Designing a minibinder against a CdiA tRNA nuclease domain

The target was a Terrabacteria group protein containing a CdiA C-terminal tRNA nuclease domain: MKSKGVIIIEPGVDVWPHEERTAEALAASGMTVRFLRRQEGDHIRTPDVVVDGERWEMKSPQSPDMDKVRKTLRSALGQSRNIIFDSRRIKGVPDFKIERELRKQAEAIRQIRRLVFVNKKREVVDIK

The starting binder had 64 residues: VTIIFIDGDTGEIIYAMEIEPPEYENGNYEEDETEDQRHARALRNAPSAAEARRVARRIRRELA

Predicted starting complex, target first:
């Protein structure tokens, strides 16, 4: 299977290993993922993540508690209405339960514009 | 997967490389970093576009 996606990085930003693995999954599905320097902050090295010309917030929580899924999504909304949720650091909870909770929360939280789920099989699932 | 390192001020490509992501089937990763992964990490860790260009030139010499 050939990947047609691209990861674009501006030097000088801190891309964490789990963010890199999330970006690799997105790129393998055909997406272009950009890690760009932020325009504000004198020494902030946390990148802005841009996909399809829009800013997205990547979240990869470790807690197996389904209440944390909602909290993670609400926290992400402080940064962007476009959210990428990666379950691969959540131990002990199968993807079908996580996907079900994500779909429930996407319906309940209208502020979420886009929600993309990267699951433990490295599949990219469009939730919203 | 193609990784492209870009100078954010000029838009110039500093380095482009192809990395094959590991199959995610729960455990067939190599524990040791590949040469491509090492080069990508060196470029990611560069604190500026100027340093990234120095790293890119070094990588090109290694591969020549």
């Amino acid at each position: 299977m050939k990947s047609k996606g691209v990861i674009i990085i501006e030097p000088g930003v801190d891309v964490w290993p789990h963010e890199e693995r999330t970006a690799e999954a997105l790129a393998a599905s055909g997406m272009t993922v950009r890690f760009l320097r932020r325009q504000e902050g004198d020494h902030i090295r946390t990148p802005d993540v841009v996909v399809d010309g829009e800013r997205w917030e990547m979240k990869s929580p470790q807690s197996p508690d389904m209440d944390k899924v909602r909290k993670t999504l609400r926290s992400a909304l402080g940064q962007s209405r476009n959210i990428i949720f990666d379950s691969r650091r959540i131990k002990g909870v199968p993807d079908f339960k996580i996907e079900r909770e994500l779909r429930k929360q996407a319906e309940a939280i209208r502020q979420i514009r886009r929600l993309v789920f990267v699951n433990k099989k490295r599949e990219v699932v469009d939730i919203k | 997967v193609t990784i492209i390192f870009i100078d954010g001020d000029t838009g110039e490509i500093i380095y482009a490389m192809e990395i094959e992501p590991p199959e995610y089937e729960n455990g067939n990763y190599e524990e040791d970093e590949t040469e491509d992964q090492r080069h990508a990490r060196a470029l990611r860790n560069a604190p500026s576009a100027a340093e990234a260009r120095r790293v890119a030139r070094r990588i090109r010499r290694e591969l020549a």

The site centred on a target strand, Val6 to Ile9, which paired with the binder's first strand through backbone hydrogen bonds. Nearby lay the target's Pro11 loop and a helix bearing Glu20 and Glu24. All structures and binding outcomes here were computed, not measured.

Trial 1 changed the starting design, the first incumbent, by swapping binder Val1 to Leu and Ile6 to Pro. Val1 had touched target Ile7, Ala27 and Ala28, while Ile6 touched target Ile8 and hydrogen-bonded to Ile9. If tested, the variant was expected to finish far behind. Proline lacks a backbone NH, and the bond to Ile9 vanished, probably fraying the strand pairing, though Leu1 also lost Ala28.

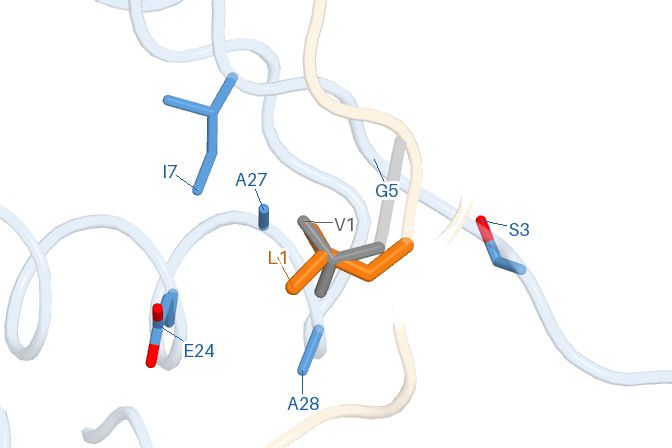
Val1 to Leu, with the old side chain gray, the new one orange, and target residues including Ile7, Ala27 and Ala28 blue. Each close-up shows one of several predicted models, with close polar atoms joined by dashes; the text counts only contacts that most of the models share.

Trial 2 swapped Val1 to Thr, Phe5 to Ile and Ile14 to Trp, replacing side chains that rested on target Ile7, Ile9 and Pro11, respectively. With these swaps, predicted engagement was severely impaired. No reliable docking emerged, perhaps because three nonpolar contacts were altered at once.

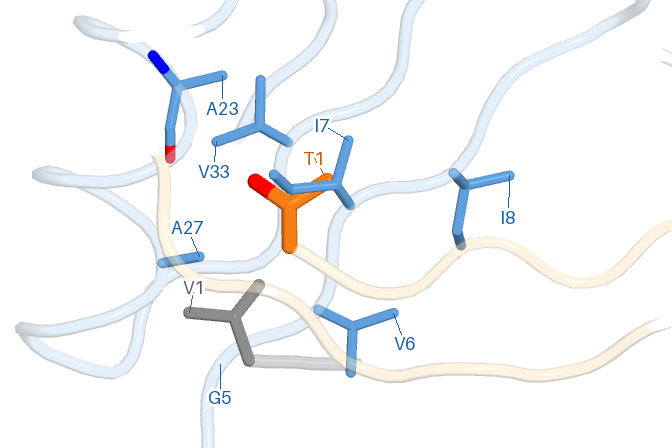
Val1 to Thr, overlaid on the earlier pose, near target Ile7 and Ala27.

Trial 3 swapped Ile4 to Val, Arg44 to His and Ala52 to Ser. On the target, Ile4 had touched Val6, Arg44 had met Ile9 and Glu20, and Ala52 had touched Pro11. Computed binding strength seemed far below the incumbent's. The binder could not be placed with confidence, so thinner packing was only a possible cause.

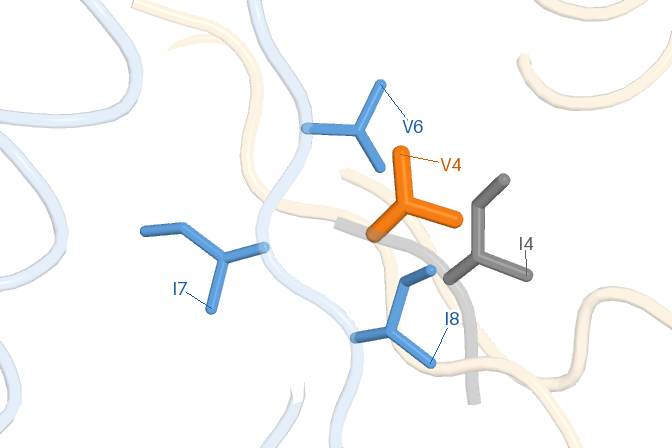
Ile4 to Val beside target Val6, Ile7 and Ile8.

Trial 4 swapped Pro21 to Glu, Pro22 to His and Arg44 to Ala. The prolines had contacted target Glu24 and Arg122, and Arg44 had paired with target Glu20. Binding-wise, the variant was predicted to be badly impaired. Its position was uncertain, but adding an acid and removing a base plausibly suited those glutamates poorly.

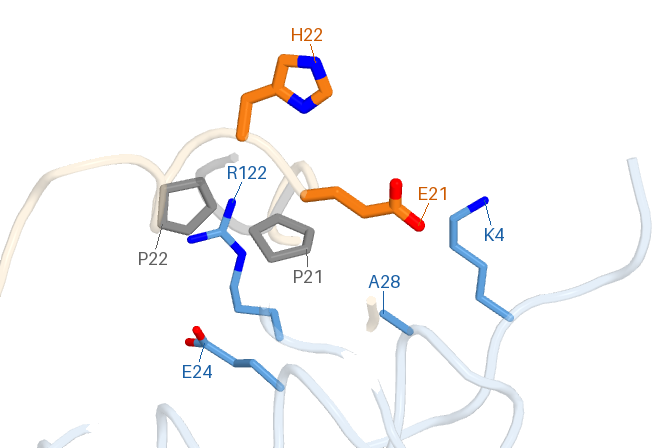
Pro21 to Glu and Pro22 to His near target Glu24 and Arg122.

Trial 5 swapped Val1 to Arg, Pro21 to Val and Glu23 to Arg. Val1 had occupied the nonpolar patch around target Ile7, Pro21 had touched target Glu24, and Glu23 had grazed target Arg122. In a test, this variant was expected to trail the incumbent widely. No dependable complex formed; the arginines may have been unwelcome beside nonpolar and positive surfaces.

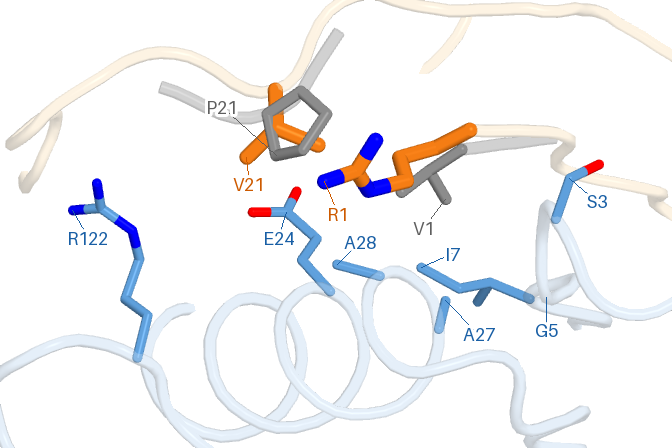
Val1 to Arg and Pro21 to Val with target Ile7, Glu24 and Arg122.

Trial 6 swapped Gly8 to Ile, Ala46 to Tyr and Ala49 to Ser. Ala46 had shared a backbone hydrogen bond with target Gly12, while the others skimmed target Glu10 and Pro11. Modelled engagement fell sharply. The binder found no convincing placement, possibly because this loop left little room for bulk.

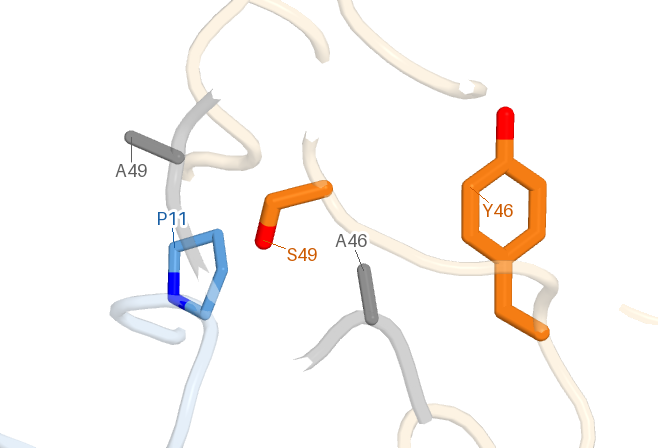
Ala46 to Tyr and Ala49 to Ser, overlaid on the earlier pose, near target Pro11.

Trial 7 swapped Pro21 to Val and Gln37 to Arg. Pro21 had touched target Glu24, while Gln37 had no lasting partner. Predicted binding strength rose, making this the incumbent. Val21 kept Glu24 and added packing and a backbone hydrogen bond with target Arg122, while binder Arg37 formed a salt bridge with Glu24. Either a less constrained loop or the new charge pair could have helped.

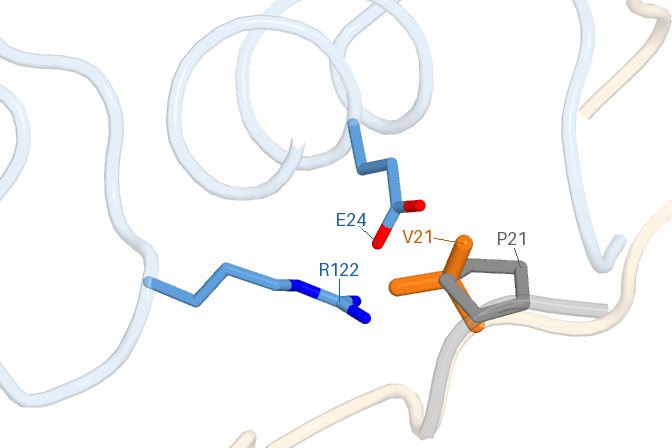
Pro21 to Val with target Glu24 and Arg122.

Trial 8 swapped Asn26 to Arg and Ala52 to Phe. Only Ala52 had a steady target contact, with Pro11. In binding terms, the prediction was much worse. The docking was unresolved; phenylalanine may have crowded Pro11, or target Arg21 and Arg88 may have repelled the arginine.

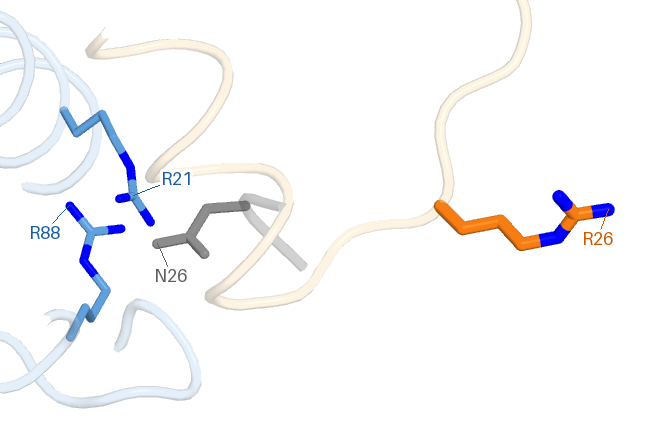
Asn26 to Arg, overlaid on the earlier pose, near target Arg21 and Arg88.

Trial 9 swapped Glu30 to Asp, Thr34 to Ser and Ala40 to Leu, at positions without consistent target contacts. If tested, the variant was expected to come out ahead, and it became the incumbent. Of the three, only Leu40 reached the target, lying against Glu20. Its longer side chain probably filled a gap, although its effect was not isolated.

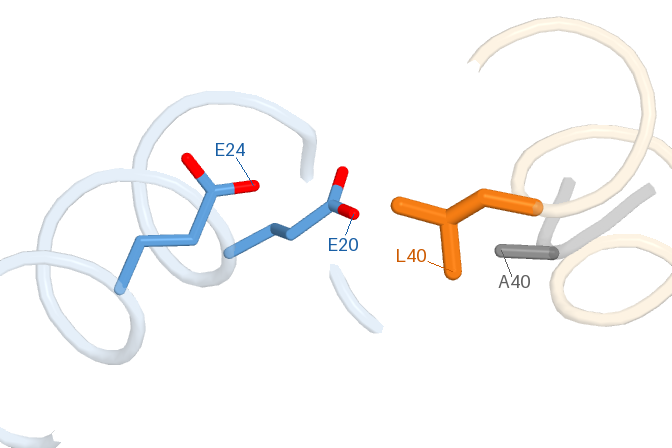
Ala40 to Leu near target Glu20 and Glu24.

Trial 10 swapped Ile4 to Val, Glu23 to Met and Ala46 to Val. On the target, Ile4 had touched Val6, Glu23 had brushed Lys121 and Arg122, and Ala46 had bonded to Gly12. Predicted engagement was greatly weakened, and no trustworthy arrangement appeared. Echoes of trials 3 and 6 cast suspicion on shrinking position 4 and enlarging position 46.

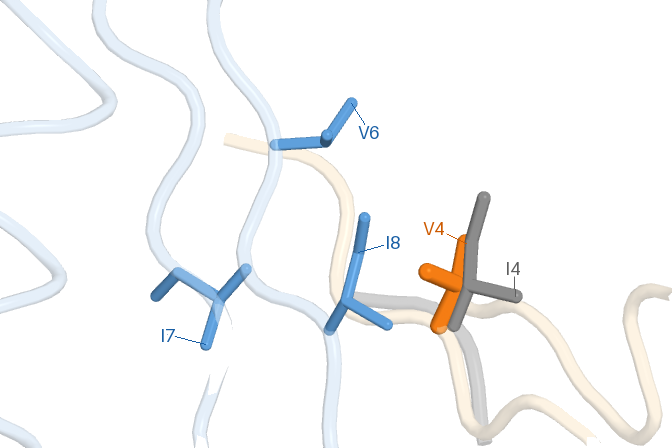
Ile4 to Val against target Val6, Ile7 and Ile8.

Trial 11 swapped Glu25 to Asp, Glu35 to Arg and Ser48 to Asn. Glu25 had leaned on target Arg88, Glu35 had no regular partner, and Ser48 had grazed target Pro11 and Gly12. Computed binding strength seemed higher, so all three were carried forward. Asp25 formed salt bridges with target Arg21 and Arg88, suggesting that the shorter acid positioned its charge better. Elsewhere, binder Tyr29 gained target His18, while binder Arg44 lost its bridge to target Glu20.

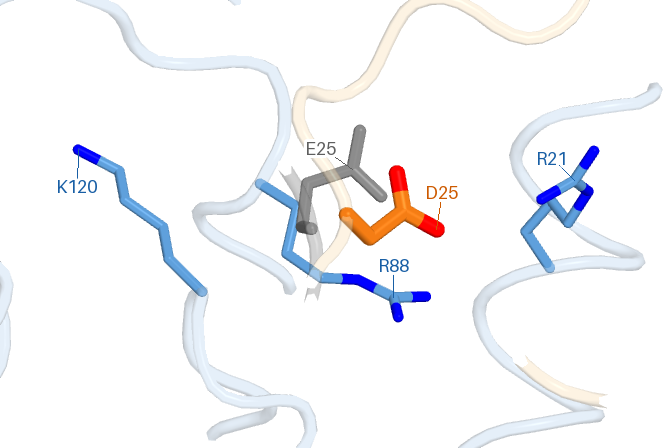
Glu25 to Asp with target Arg21, Arg88 and Lys120.

Trial 12 swapped Phe5 to Leu and Ile6 to Lys, where the old residues had touched target Ile9 and Ile8, respectively. Binding-wise, the variant was predicted to be impaired. Both contacts survived, but Lys6 lay near target Arg34. Charge repulsion or leucine's smaller surface might have been responsible.

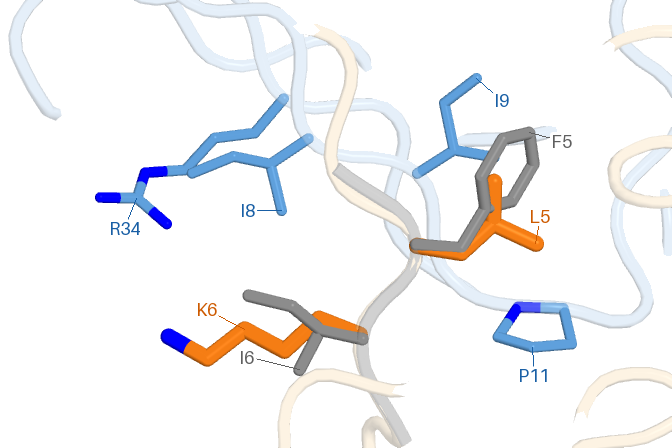
Ile6 to Lys and Phe5 to Leu with target Ile8, Ile9 and Arg34.

Trial 13 swapped binder Thr2 to Val, Gly8 to Leu and Arg37 to Lys. On the target, Thr2 had contacted Val6 and Ile7, Gly8 had skimmed Glu10, and the arginine had bridged Glu20 and Glu24. The variant was expected to test far behind the incumbent. Lys37 bridged only Glu24, Leu8 met Glu10, and binder Asp9 approached that same acid. A lost charge pair and new repulsion were both plausible costs.

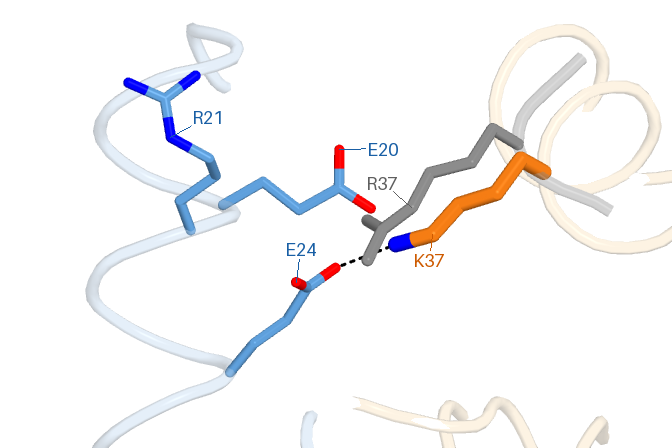
Arg37 to Lys with target Glu20, Arg21 and Glu24.

Trial 14 swapped Thr2 to Tyr, Asp9 to Ile and Glu23 to Thr. Thr2 had lain along the target strand, Asp9 had paired with the target's Arg37, and Glu23 had brushed target Lys121 and Arg122. With these swaps, modelled engagement declined. Tyr2 reached target Lys4, but Ile9 of the binder could not replace the salt bridge, a loss that may have outweighed the gain.

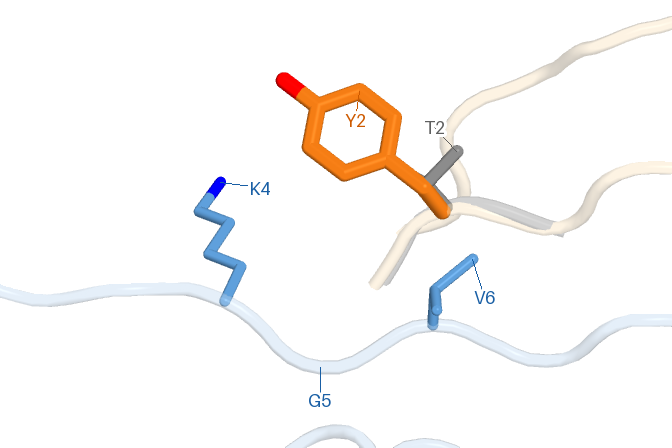
Thr2 to Tyr near target Lys4, Gly5 and Val6.

Trial 15 swapped Ile3 to Thr and Glu33 to Pro. Ile3 had touched target Ile7, while Glu33 had no stable contact. Predicted binding strength was lower than the incumbent's. Thr3 still met Ile7, but binder Tyr29 lost target His18. A more polar strand or a stiffened loop could have explained the decline.

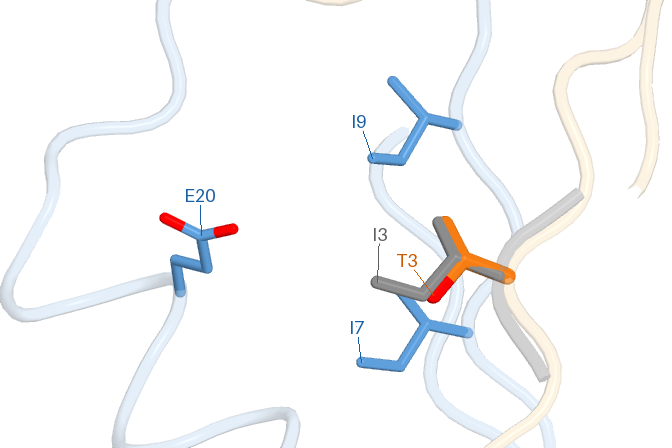
Ile3 to Thr with target Ile7, Ile9 and Glu20.

Trial 16 swapped Ile6 to Tyr and Asp25 to Ser. Ile6 had touched target Ile8, and Asp25 had bridged target Arg21 and Arg88. As for binding, the variant was computed to be worse. Tyr6 kept the strand contacts, while Ser25 traded both salt bridges for a backbone hydrogen bond with target Lys120, probably a poor exchange.

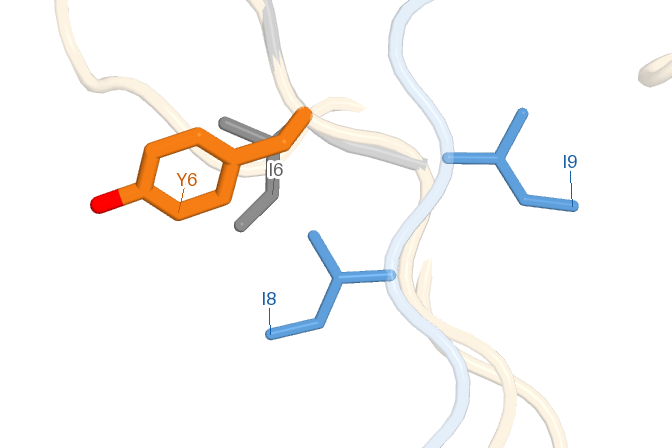
Ile6 to Tyr beside target Ile8 and Ile9.

The best design was that of trial 11, predicted to bind far better than the start. It carried Pro21 to Val, Glu25 to Asp, Glu30 to Asp, Thr34 to Ser, Glu35 to Arg, Gln37 to Arg, Ala40 to Leu and Ser48 to Asn.

Its sequence was: VTIIFIDGDTGEIIYAMEIEVPEYDNGNYDEDESRDRRHLRALRNAPNAAEARRVARRIRRELA

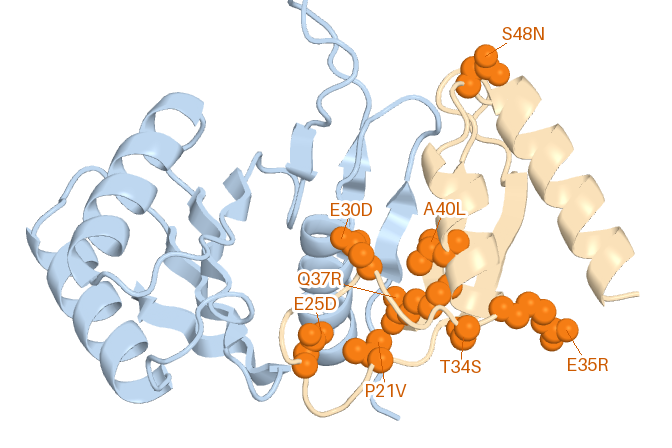
The final complex, with the target pale blue, the binder pale orange and side chains changed from the start as orange spheres.

Because swaps always came in groups, preferences at single positions remained inferences. The predictions favored a binder strand paired with target Ile7 and Ile9, with nonpolar Val1, Ile3, Ile4, Phe5 and Ile6 left intact, and small alanines at binder positions 46 and 52 beside the target's Pro11 loop. Around this core they favored complementary charges on the binder: Arg37 facing target Glu20 and Glu24, Asp25 facing target Arg21 and Arg88, and Asp9 facing target Arg37. Binder Val21, Leu40 and Arg44 supplied packing against the target helix. The predictions disfavored variants that put proline or positive charge in the pairing strand, trimmed its nonpolar side chains, added bulk beside target Glu10 to Gly12, or replaced the binder residues facing those charged patches.